# Interface mutations in a minibinder against a bacterial Nudix hydrolase domain

A loop tryptophan with a proline beside it is the landmark of this site on a bacterial Nudix hydrolase domain-containing protein. The binder is a helical minibinder of 72 residues. All complexes are modelled, and all binding outcomes are predicted from them rather than measured.

Target: MVTSEDMTPSFSRKIPDGDDRERSVCRHCGFIDYQNPRIVVGSVVVAGDGRLLLCKRAIEPRKGFWTLPAGYLETGEAPEEGAMREAREEANAELKIDRLLAIYSIPRISQVQLLYRAELLNKDKISPGPESADLKLVPWRDIPWPELAFPSVVWALNAWNESKEEAAFAPYTNPQGGL

Starting binder: GSFLSEEELRQAARQAAAQLLRVFRNNYGAENITRKDLNLARDMYLESDGMDDEEKRIAREEIEKVIEEFLR

Each variant is made from the template, meaning the best binder so far, and compared with it.

## Q15E+D49F

The predicted effect of Q15E+D49F on binding is favorable. Binder loop residue D49 forms a salt bridge with target R108 and touches L179. F49 trades that bridge for a backbone hydrogen bond and settles among target I106, P151, W155, G178 and L179. On helix 1, E15 hydrogen-bonds to the target's G177 backbone. Covering a nonpolar patch with a ring probably helps, although neither mutation is isolated. Both carry forward.

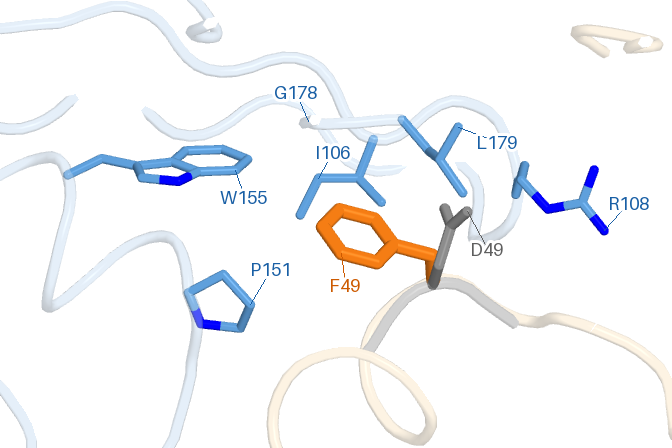
D49F among target I106, R108, P151, W155 and L179, with the old side chain gray, the new one orange and target residues blue. Dashes in these pictures mark polar contacts in a single prediction; only those that persist from model to model count as bonds in the text.

## Q19F+F24L

The Q19F+F24L variant, set against the template, is a stronger predicted binder. On helix 1, F19 keeps the contact with target P175 and adds W155, plausibly a good partner for an aromatic ring. The smaller L24 retains target P146 but loses W145, so a gain at one position may mask a cost at the other. This variant becomes the template.

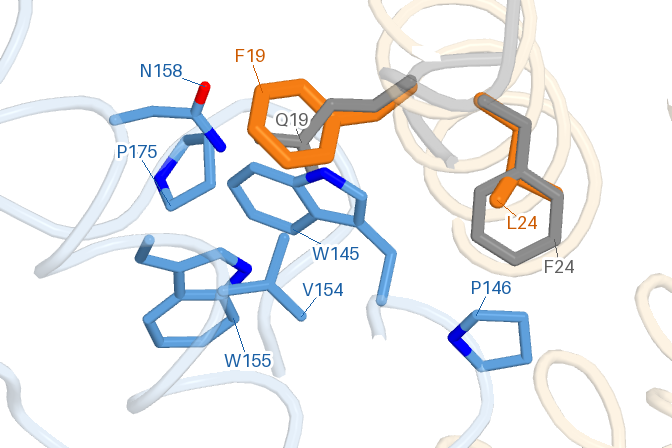
Q19F+F24L with target W145, P146, W155 and P175.

## A16G+V23I+M51L

Following A16G+V23I+M51L, the complex shows essentially unchanged predicted binding. I23 adds target N158 to its contacts with W145 and V154, and loop residue L51 rests against target R108. G16, however, only grazes target G177, and E15 loses its hydrogen bond there. The small gains and losses may cancel, and the template stays.

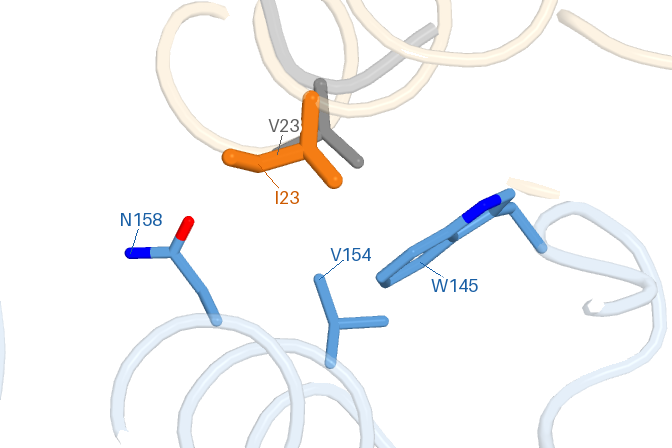
V23I with target W145, V154 and N158.

## M44I+S48I

With M44I+S48I, the modelled complex seems far more loosely bound. On helix 2, M44 spans target L148, F150, P151 and V154, whereas I44 exchanges V154 for P146. In the next binder loop, I48 adds target I106 and F150. Branched side chains may fit poorly around target P151 despite these new contacts. Neither mutation is kept.

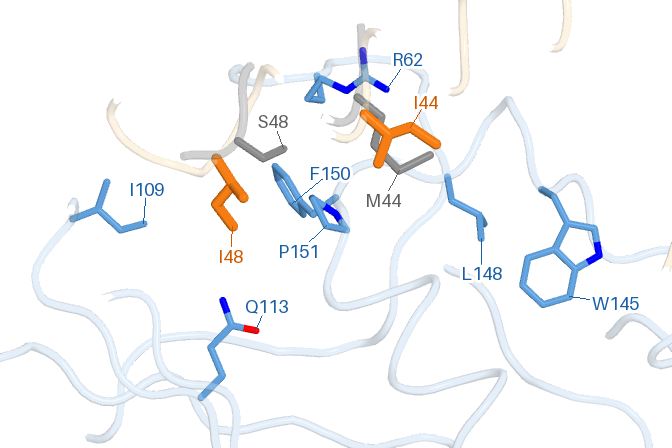
M44I+S48I with target L148, F150 and P151.

## L40I+E55Y

The predicted change in binding for L40I+E55Y is a large decrease. I40, on helix 2, keeps target P146 but loses F65. On helix 3, Y55 gives up the salt bridge to target R108 and finds no stable partner. Either loss could matter, and the template stands.

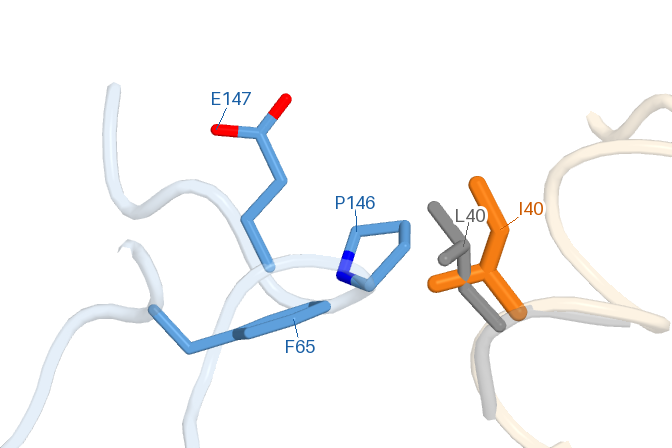
L40I with target F65, P146 and E147.

## E15I+L24V+M44I

Against the template, E15I+L24V+M44I is predicted to be much worse. I15 lacks the hydrogen bond to target G177, and the shorter V24 leaves target P146 and only brushes W145. I44 picks up target R62 and F65 but loses L148 and V154. A second large drop involving M44I suggests that the long, flexible methionine suits this surface better. The variant is dropped.

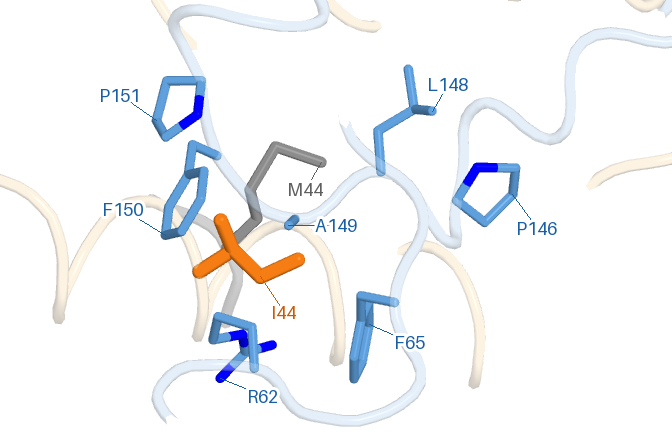
M44I with target R62, F65, L148, F150 and P151.

## E15Y+F49I

The predicted effect of E15Y+F49I is strongly detrimental. Of the target patch that F49 covers, I49 reaches only L179, and the backbone hydrogen bond to target R108 disappears. Y15 stays on target Q176 but loses the bond to G177. The vacated patch is a likely cause, though position 15 may contribute. The template is retained.

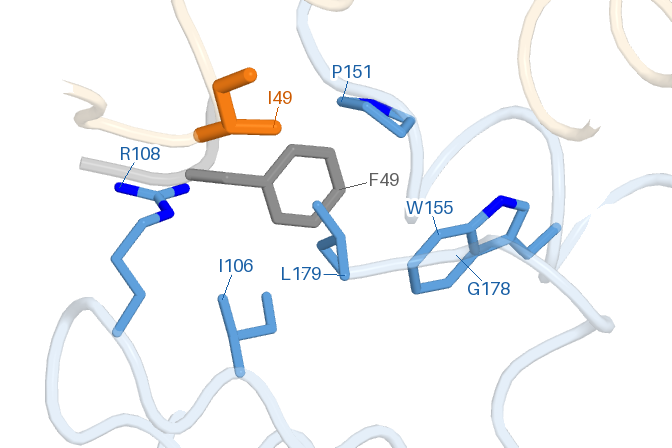
F49I with target I106, P151, W155 and L179.

## L20E+E55R

The L20E+E55R variant is a weaker predicted binder than the template. L20, on helix 1, lies against target V154, whereas E20 hardly reaches it and brings charge to a nonpolar surface. R55 loses the salt bridge with target R108, which it would be expected to repel. Both changes look chemically mismatched, and neither carries forward.

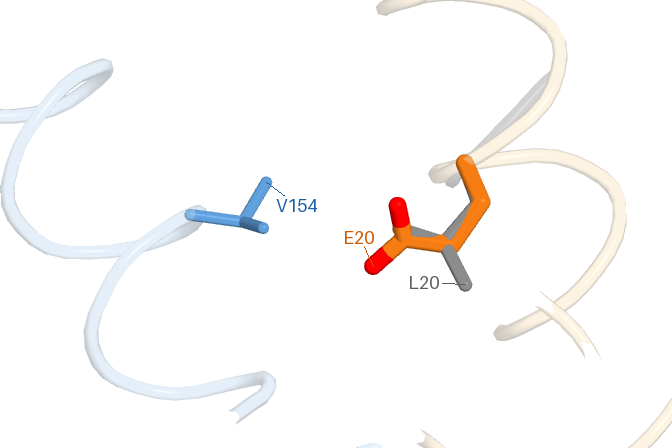
L20E beside target V154.

## Y28K+F49I

Following Y28K+F49I, the complex shows impaired predicted binding. Y28, on helix 1, sits against target W145 and P146, while K28 makes no lasting contact. I49 again touches only target L179. Reduced nonpolar packing in both places probably explains the decline, and the template stays.

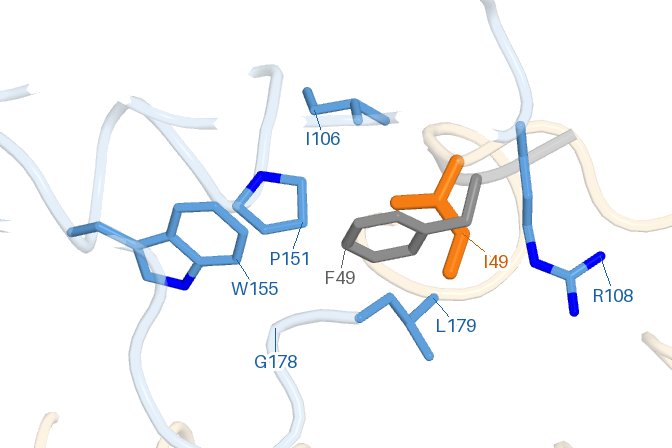
F49I with target I106, R108, P151, W155 and L179.

## V23F+Y28W+M44D

With V23F+Y28W+M44D, the modelled complex seems far more loosely bound. The binder cannot be placed reliably, so its new contacts are unknown. Aspartate would put a charge where M44 meets target L148, F150, P151 and V154, and the larger rings could crowd target W145. These causes cannot be separated, and the variant is discarded.

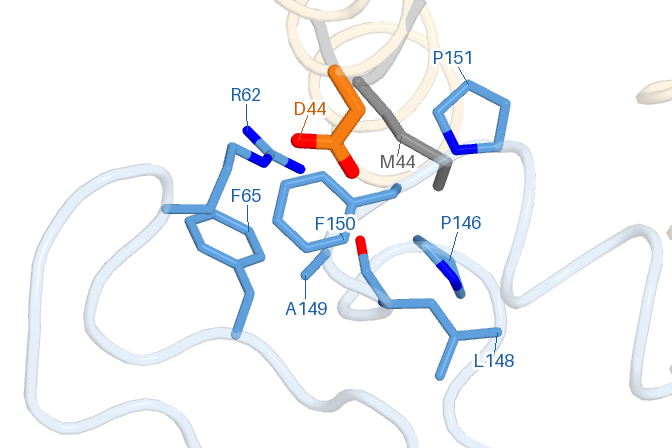
M44D, laid onto the template's pose, near target L148, F150 and P151.

## N27I+Y28M+S48I

For N27I+Y28M+S48I, the computed change in binding is a large decrease. I27, on helix 1, touches target W140 and W145 but cannot form asparagine's hydrogen bond to W140. M28 keeps target P146 and loses W145, while I48 extends to target R62 and F150. S48I now appears in two poor variants, which hints that this position favors a small residue. None of the mutations is kept.

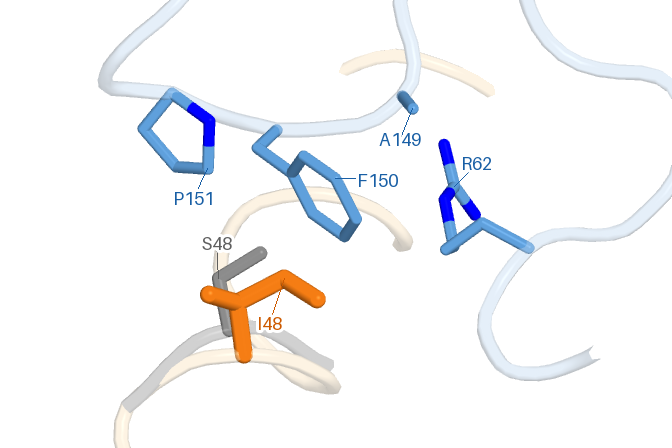
S48I with target R62, A149, F150 and P151.

## Y28F+M51S

Relative to the template, Y28F+M51S is predicted to be much worse. F28 still meets target W145 and P146, and S51 loses only a marginal contact with target R108. Binder S2 also disengages from target P107 and R108, but the contacts do not readily explain so large a drop. The template stands.

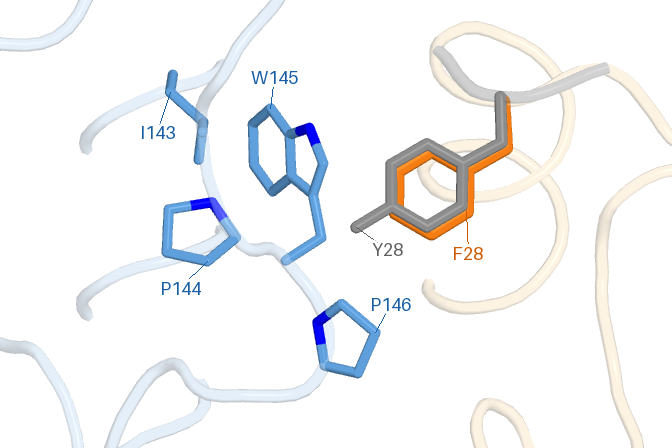
Y28F with target W145 and P146.

## Y28F+D37A

The predicted effect of Y28F+D37A is about neutral. F28 preserves the packing against target W145 and P146, and A37, on helix 2, touches target P146 as aspartate does. Neither the hydroxyl nor the carboxylate appears essential. By inference, M51S is the likelier culprit in the preceding variant, perhaps through a change in the binder's loop. The template is unchanged.

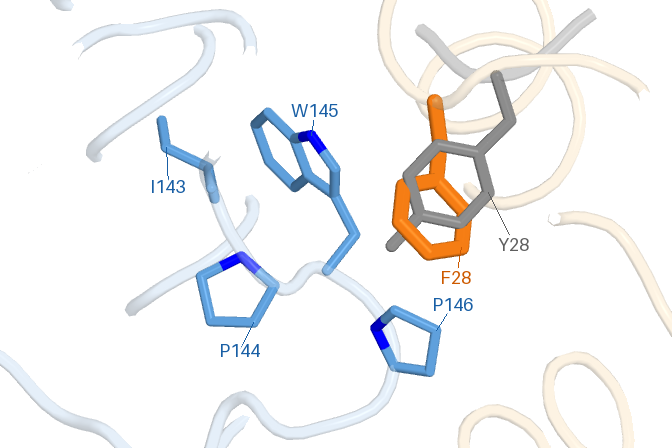
Y28F with target I143, P144, W145 and P146.

## A16G+L24F+Y28M

The A16G+L24F+Y28M variant, set against the template, is a stronger predicted binder. F24 restores the starting residue and its contact with target W145, and here M28 reaches both target W145 and P146. G16 only skims target Q176 and G177, while binder L20, V23 and N27 gain packing. The restored ring is a plausible contributor, though no mutation is isolated. All three enter the template.

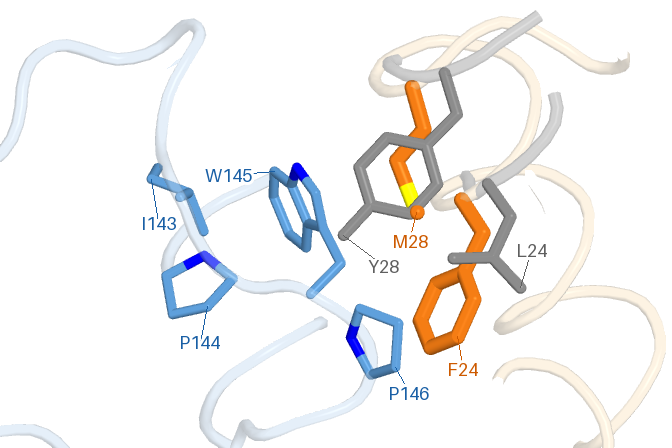
L24F+Y28M with target W145 and P146.

## A12Q+E15L+F49L

Following A12Q+E15L+F49L, predicted binding is about unchanged. L49 holds target I106, P151 and L179, more of the patch than isoleucine reaches, but loses W155, G178 and the bond to R108. On helix 1, L15 stays against target Q176, and Q12 adds a hydrogen bond to the target's G177 backbone, which may compensate. The template is retained.

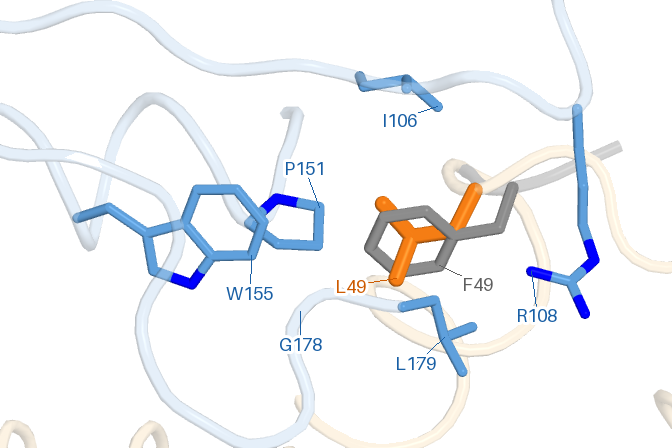
F49L with target I106, P151, W155 and L179.

## S2L+E15T+G16Y

With S2L+E15T+G16Y, the modelled complex seems more loosely bound. Near the binder's N-terminus, L2 adds packing against target P107 and R108, and T15 and Y16 both reach target G177. However, L20 loses target P151, and M44 loses target L148 and V154. Added bulk at the edge may unseat the center of the interface. The mutations are not kept.

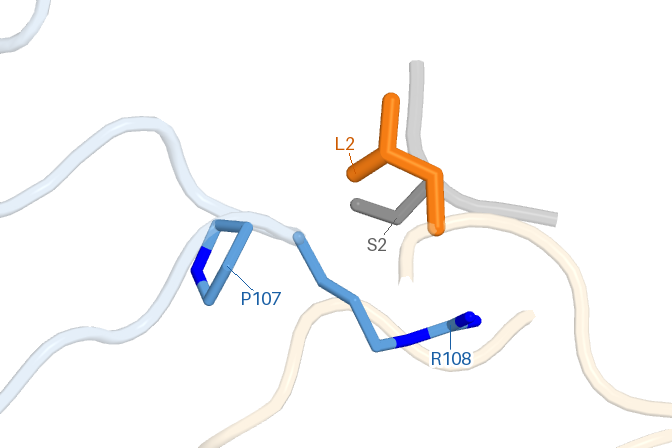
S2L with target P107 and R108.

## The best design and what the target favors

The best design is the A16G+L24F+Y28M variant, which differs from the start by Q15E+A16G+Q19F+Y28M+D49F. It is predicted to bind far better than the start, and its interface is modelled with confidence.

Final binder: GSFLSEEELRQAAREGAAFLLRVFRNNMGAENITRKDLNLARDMYLESFGMDDEEKRIAREEIEKVIEEFLR

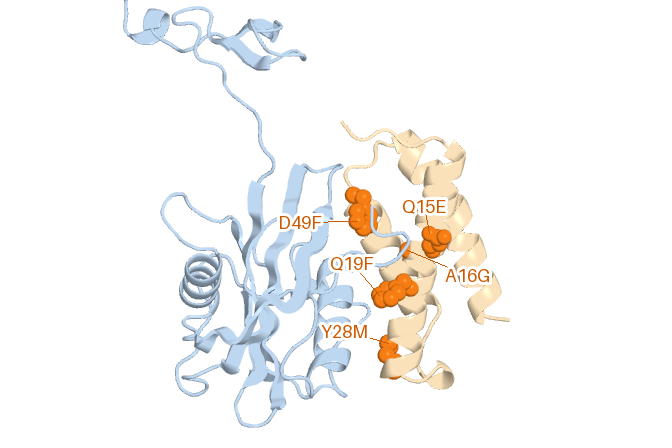
The final complex, with the target pale blue, the binder pale orange and side chains that differ from the start as orange spheres.

The predictions favor a largely nonpolar binder face, although every preference is inferred from combined mutations. Position 49 suits phenylalanine against target I106, P151 and W155, with leucine tolerated in one combination. M44 and L20 cover target P151 and V154, and aromatic F19 meets target W155 and P175. Target W145 and P146 suit phenylalanine at binder position 24 and methionine or a phenyl-sized ring at 28. Around this core, the favored designs keep a small S48, a nonpolar residue at 51, the N27 hydrogen bond to target W140 and the E55 salt bridge to target R108.

The predictions disfavor variants with isoleucine at 44, 48 or 49, charge at 20, 28 or 44, serine at 51, or no acid at 55. They also argue against adding peripheral bulk at the expense of central packing.